# Substitutions at the interface of an antibody Fv with TonB

## The starting interface

The starting design is an antibody Fv modelled against a strand of the C-terminal domain of *Haemophilus ducreyi* TonB, with further contacts to nearby helix and loop residues.

Target: KAALQRALQHRANNAYPAREKMMRKTGVVTLGFTISPSGKLIDVTVLNSSGNQNLDAAAVQAAEATKVAPPPIGFPPNVTVPIKFSIQ

Starting design: VH: QVQLVQSGAEVKKPGASVKVSCKAFGYTFTDYQMHWVRQAPGQGLEWVGWIDTQSGETRYAQKFQGRVTMTRDTSISTAYMELSRLRSDDTAVYYCARHRFGEPPALDSWGQGTMVTVSS VL: DIQMTQSPSSVSASVGDRVTIACQASQYISNKVNWYQQRPGKAPQLLIYKASNLQSGVPSRFSGSGSGTDFTLTINSLQPEDFATYYCQQSFSTPWTFGGGTKLEIK

A model of the two together, with the target as the first chain:
């Protein structure tokens, strides 16, 4: 779970929309999804919006582009992960 | 043959509660989320919420938060929706519909609907 | 909440016609739009998922397109059984929301 969080956060950082970053818009998007047998994140849903629709869209796109190891037997079918967009 | 069979029509007075059941046939119940969607007479479709049939986790549309409870009994492949403090504008057909975990993110099978009438 | 604005609210057409129904989201929703057909007195049935994918058993005269905020459902060569109400629905963000519906009537 922690490796998944780091991979998603890394990809989302690289997908931070340029306009929003220039305007210093930040937020946290909470995503829900299923991990397919092949390790894709599918059925990606915004469970809690950041308040900025472009940040939300970027988070979904990052998650859909992320591939991880196949989930172990008995892993919960729904996964919830917060994605943070911040200026450092 | 995938089939979702719902409990029969209900007539209720304002302030009462109703509990609608949805029994699943022809597929593995815990492989799908169960959604509830309602339709007032002559009106469009309104999403009420969903339940993860495996974990029991729920999500509800804001307007129903605090009045709706969704549960399931996996031993009999049945989902339930209970709506409390009924008002006349809760009069609608209530559908259950399934959604496979993962893709496609769509409601691919629907129950026949349960008419709930709230009248004084 | 994401608003789904569907147009027209009704359309009158003849067998053999081509009909296009539009659906607009109040924000970006990727391709996460589904289309349903509802015949009078019946539950809705899935036609199209993820904007353009035909559900199994749905005739090829139905097609969908769009991405982002603007989506369309097209019925080529309208048949008698296609007179129904059509709904779009977004699955991008909870709560899932439906368009207001388009009633397709025989001319």

Numbering is sequential along each chain. In CDR-L3, light-chain Phe92 and Thr94 form backbone-to-backbone hydrogen bonds with target Val46, while light-chain Lys32 makes a salt bridge with target Glu64. In CDR-H3, heavy-chain His99 and Pro105 meet target Asp43, and heavy-chain Phe101 rests against target Pro77 and Asn78, a loop also contacted by CDR-H2.

All structures and binding changes described here are computed, not measured. Each design is built from, and compared with, the best so far, called the incumbent.

## Heavy-chain loops and CDR-L3

In the heavy-chain His99Tyr + Pro105Arg design, the predicted interaction with the target is greatly weakened. Originally, His99 hydrogen-bonds to target Asp43 and Pro105 lies against it. Two larger side chains may crowd this site, but the new complex is too uncertain to show that. The starting design remains the incumbent.

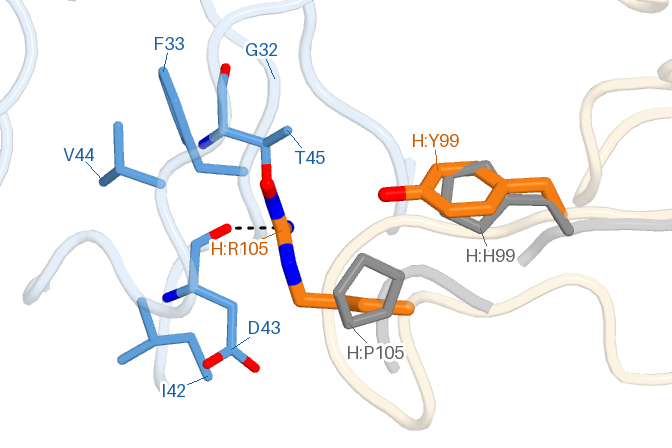
Heavy-chain His99Tyr + Pro105Arg near target Ile42 to Thr45, with the old binder superposed on the new pose, old side chains gray, new ones orange and target residues blue. In every panel, a dashed line is a polar contact in that particular model; the text counts only contacts that most of the models share.

Once heavy-chain Trp50Gln + Pro105Arg is made, the modelled interaction is undermined, and the pair is dropped. Where proline only packed, Arg105 forms a salt bridge and hydrogen bonds with target Asp43 and also reaches target Thr45. Heavy-chain position 50 has no consistent target contact before or after. The added contacts do not explain the loss; removing proline's rigidity or tryptophan's support of neighbouring loops might.

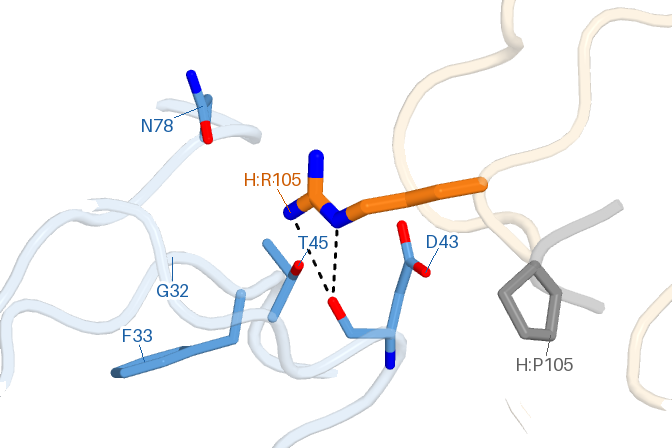
Heavy-chain Pro105Arg beside target Asp43, Thr45 and Asn78.

Against the incumbent, the design with heavy-chain Asp52Gln + Gln54Leu + Arg59Leu and light-chain Phe92Val loses heavily on predicted affinity. The original residues contact target Asn78, Pro77, Leu47 and Val60, respectively, so several parts of the interface change at once. No reliable binding mode emerges, and no single substitution can be blamed.

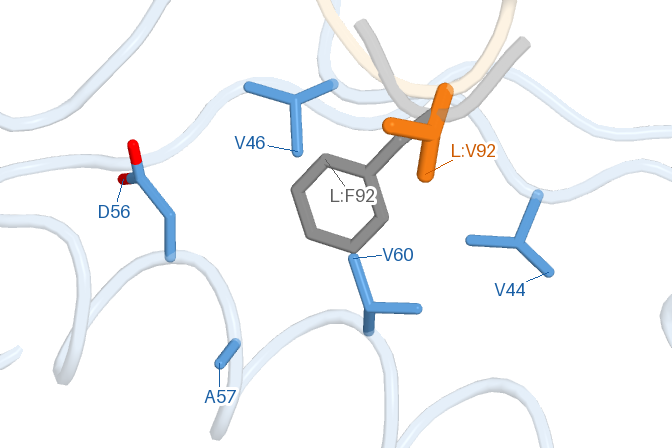
Light-chain Phe92Val among target Val44, Val46, Asp56, Ala57 and Val60.

## The CDR-H3 tip and surrounding loops

If heavy-chain Phe101Tyr is introduced, binding is expected to weaken. The ring keeps its contact with target Asn78 but leaves Pro77 for target Gly32, Phe33, Thr34 and Asp43. In this background the added hydroxyl may favor a different placement of the loop, one that touches more of the target without fitting it better.

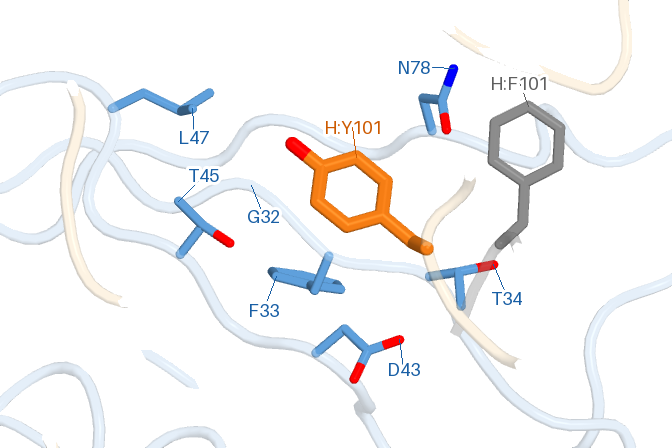
Heavy-chain Phe101Tyr with target Gly32 to Thr34, Asp43 and Asn78.

The predicted interaction between the target and the heavy-chain Phe101Asn + light-chain Tyr28Ser design suffers. Asn101 hydrogen-bonds to the backbone of target Phe33 and, through its own backbone, to target Asn78, but the aromatic packing on Pro77 is gone. Ser28 loses the tyrosine's faint contact with target Ala57 and Gln61. The new polar bonds may not repay the removal of two rings.

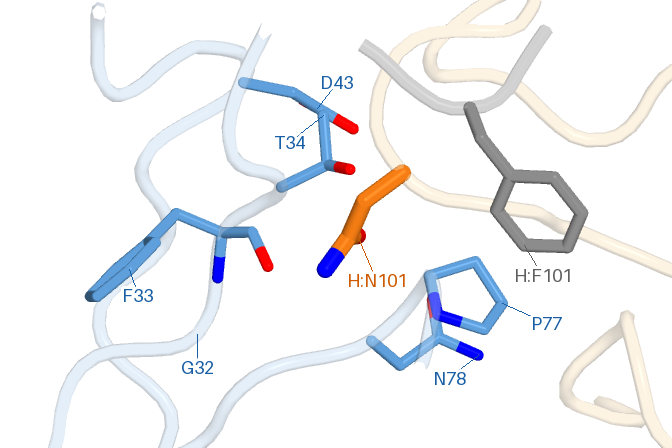
Heavy-chain Phe101Asn with target Phe33, Thr34, Asp43, Pro77 and Asn78.

In the design with heavy-chain Glu103Val and light-chain Tyr28Val + Phe92Tyr + Thr94Trp, the modelled interaction is probably weakened. Val103 gives up the glutamate's packing against target Ile42, and Val28 makes no lasting contact. Tyr92 and Trp94 preserve the backbone bonds to target Val46; the former loses target Val60, while the latter gains target Leu47. Heavy-chain Arg59 leaves Leu47, and the salt bridge to target Glu64 disappears. These losses may outweigh the gains, and the incumbent stands.

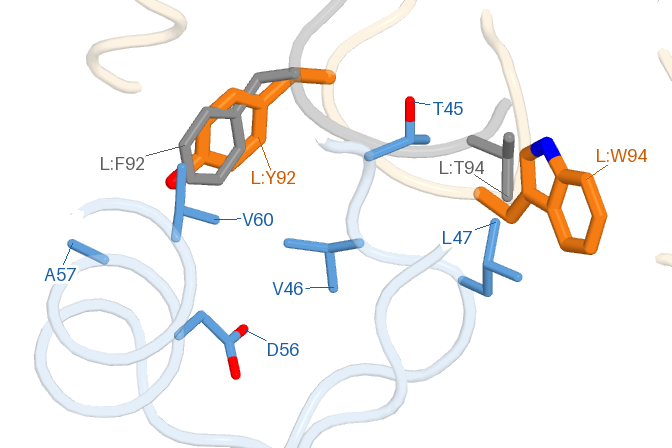
Light-chain Phe92Tyr + Thr94Trp beside target Thr45 to Leu47 and Val60.

Once heavy-chain Gln33Phe is made, the predicted interaction is severely undermined. This CDR-H1 glutamine only grazes target Asn78, yet with phenylalanine the Fv cannot be placed with confidence. So slight a contact does not explain the effect, though a bulky ring could disturb the adjacent loops.

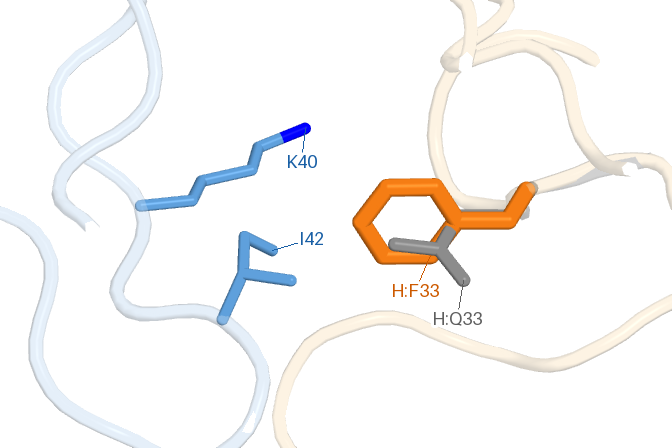
Heavy-chain Gln33Phe near target Lys40 and Ile42, with the old binder superposed on the new pose.

Against the incumbent, the heavy-chain Glu103Phe design loses on computed affinity. Glutamate lies against target Ile42, whereas phenylalanine merely brushes target Asp43. Valine behaves similarly at this position, which suggests that a hydrophobic side chain is not enough to engage the isoleucine.

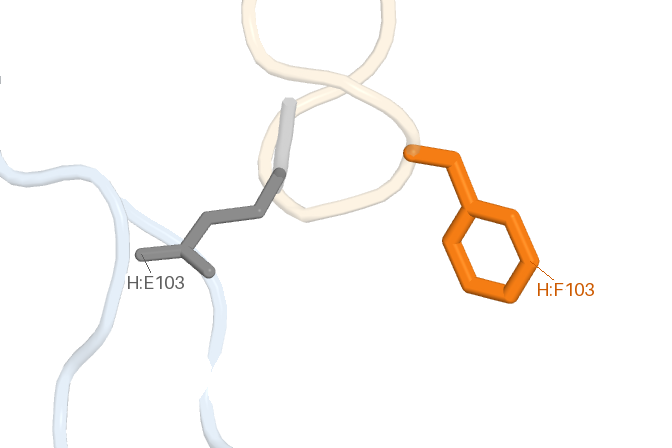
Heavy-chain Glu103Phe, with the old binder superposed on the new pose and no target residue near enough to draw.

## Along the target strand

If light-chain Ser93Ile is introduced, binding is predicted to stay about the same, and the substitution is not kept. Both residues lie against target Val46, so the extra hydrocarbon finds no new partner. Elsewhere, heavy-chain Arg100 gains contact with target Pro77, while heavy-chain Arg59 leaves target Leu47 and the salt bridge to target Glu64 is lost.

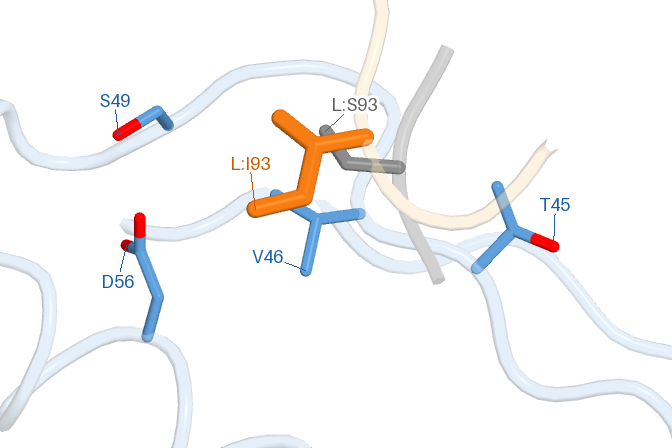
Light-chain Ser93Ile with target Thr45, Val46, Ser49 and Asp56.

The modelled interaction between the target and the design with heavy-chain Phe101Glu + Glu103Phe + Ala106Thr and light-chain Ser93Thr suffers greatly. Beforehand, Phe101 contacts target Pro77 and Asn78, Glu103 target Ile42, and Ser93 target Val46; Ala106 has no regular partner. No dependable structure results. Glu103Phe is already unfavorable alone, and a new carboxylate near target Asp43 could add repulsion.

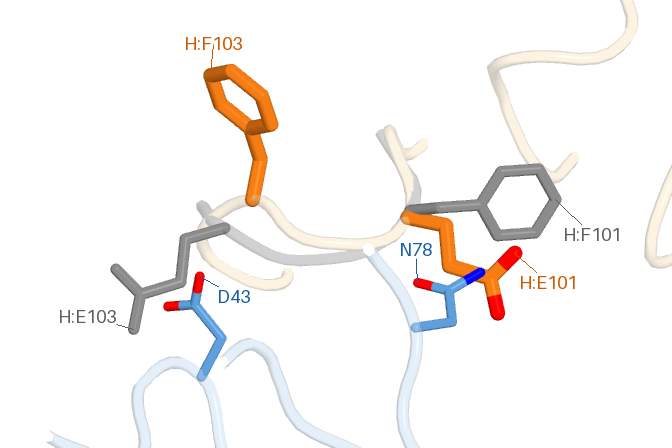
Heavy-chain Phe101Glu + Glu103Phe near target Asp43 and Asn78, with the old binder superposed on the new pose.

In the heavy-chain His99Arg + light-chain Thr94Ile design, the predicted interaction is strengthened, and this becomes the incumbent. The histidine's hydrogen bond to target Asp43 gives way to a salt bridge from the longer, positively charged arginine. Ile94 retains the backbone bond to target Val46 and adds nonpolar packing against target Leu47. Both changes plausibly help, although their contributions are not separated. Light-chain Ser91 also gains a backbone hydrogen bond to target Thr45, but so it does in several poorer designs.

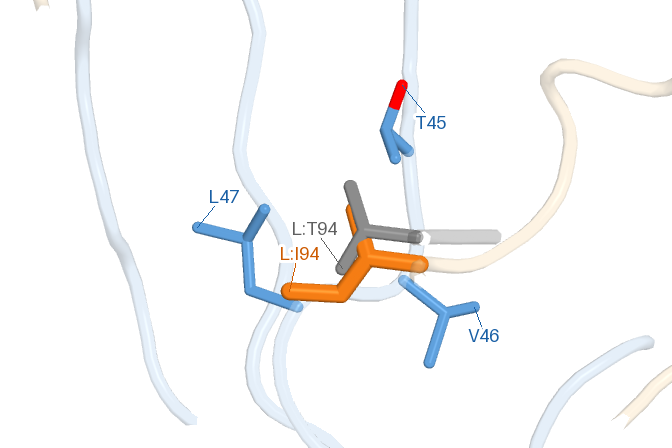
Light-chain Thr94Ile beside target Thr45, Val46 and Leu47.

Once heavy-chain Pro105Tyr and light-chain Ser30Asn + Phe92His + Ser93Val are made, the computed interaction is sharply undermined, and none is retained. In the incumbent, Pro105 rests on target Asp43, Ser30 skims target Glu64, Phe92 covers target Val46 and Val60, and Ser93 also meets Val46. The new arrangement is unresolved. Losing the proline's constraint or placing polar histidine against two valines could each contribute.

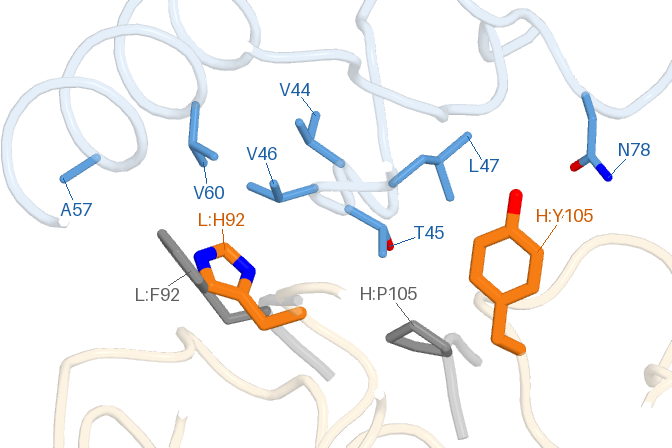
Light-chain Phe92His + heavy-chain Pro105Tyr with target Val44 to Leu47, Val60 and Asn78.

## CDR-H2 and the flanks of the site

Against the incumbent, the design with heavy-chain Gln54Glu + Phe101Tyr + Leu107Phe and light-chain Phe92Met wins on predicted affinity, and all four substitutions are carried forward. Flexible, nonpolar Met92 keeps the backbone bond to target Val46 and the packing on Val60, though not the packing on Val46. Glu54 loosens the contact with target Pro77, and heavy-chain position 107 stays without a consistent target partner. Tyr101 now remains on target Pro77 and Asn78, unlike when introduced alone, so its effect appears to depend on its surroundings. Light-chain Trp96 gains packing on target Thr45, while light-chain Tyr28 and Ser91 lose hydrogen bonds. These contacts do not single out a cause.

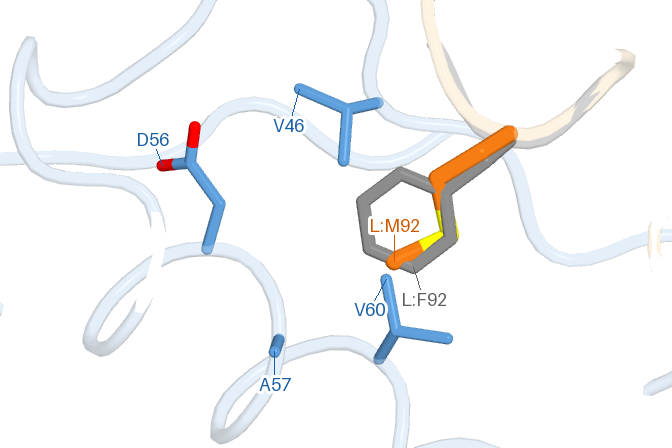
Light-chain Phe92Met among target Val46, Asp56, Ala57 and Val60.

If heavy-chain Asp52Thr is introduced, binding is expected to improve, and the substitution is kept. Asp52 hydrogen-bonds to target Asn78 in the starting design but only grazes it in the incumbent, as does threonine. The new contact lies elsewhere, in a backbone hydrogen bond from heavy-chain Gly102 to target Asp43. A neutral residue in CDR-H2 may therefore act indirectly, by letting CDR-H3 settle.

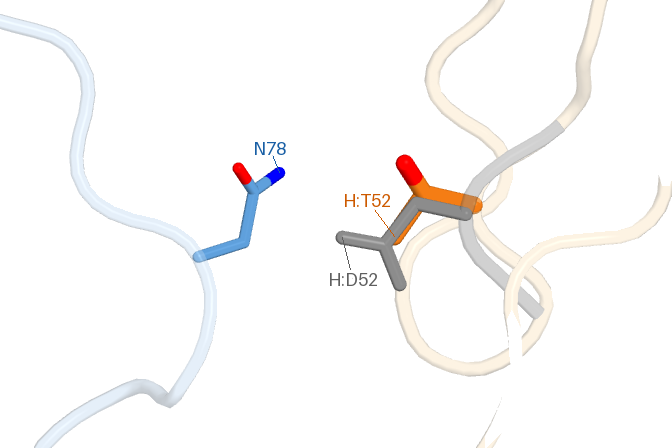
Heavy-chain Asp52Thr beside target Asn78.

## The interface as a whole

The best design carries heavy-chain Asp52Thr + Gln54Glu + His99Arg + Phe101Tyr + Leu107Phe and light-chain Phe92Met + Thr94Ile. Its interface is modelled with confidence, and its predicted binding is far better than that of the starting design.

Final design: VH: QVQLVQSGAEVKKPGASVKVSCKAFGYTFTDYQMHWVRQAPGQGLEWVGWITTESGETRYAQKFQGRVTMTRDTSISTAYMELSRLRSDDTAVYYCARRRYGEPPAFDSWGQGTMVTVSS VL: DIQMTQSPSSVSASVGDRVTIACQASQYISNKVNWYQQRPGKAPQLLIYKASNLQSGVPSRFSGSGSGTDFTLTINSLQPEDFATYYCQQSMSIPWTFGGGTKLEIK

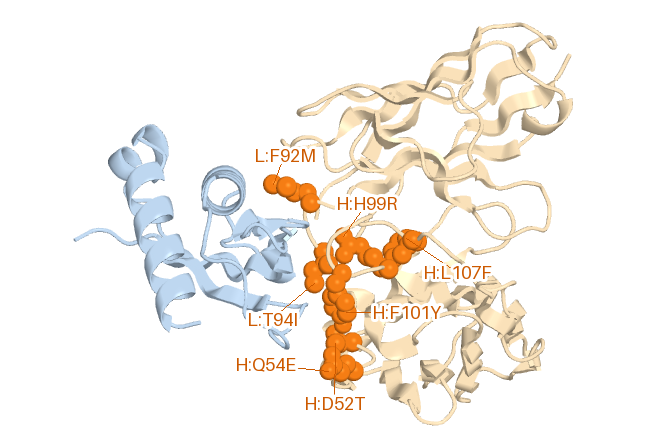
The whole final complex, with the target pale blue, the binder pale orange and side chains that differ from the start as orange spheres.

The predictions favor a binder that pairs the backbone of light-chain positions 92 and 94 with target Val46 and gives them nonpolar side chains, here methionine against target Val60 and isoleucine against target Leu47. Light-chain Lys32 supplies a positive charge for target Glu64. In the heavy chain, they favor arginine at 99 opposite target Asp43, proline at 105, an aromatic ring at 101 that stays on target Pro77 and Asn78, and small, neutral threonine at 52.

They disfavor phenylalanine at heavy-chain 33 and hydrophobic replacements for heavy-chain Glu103. Designs that remove heavy-chain Pro105 or the ring at 101 also fare worse, although those substitutions occur only in combination. Extra contacts alone are a poor guide, since several designs gain them while losing predicted affinity.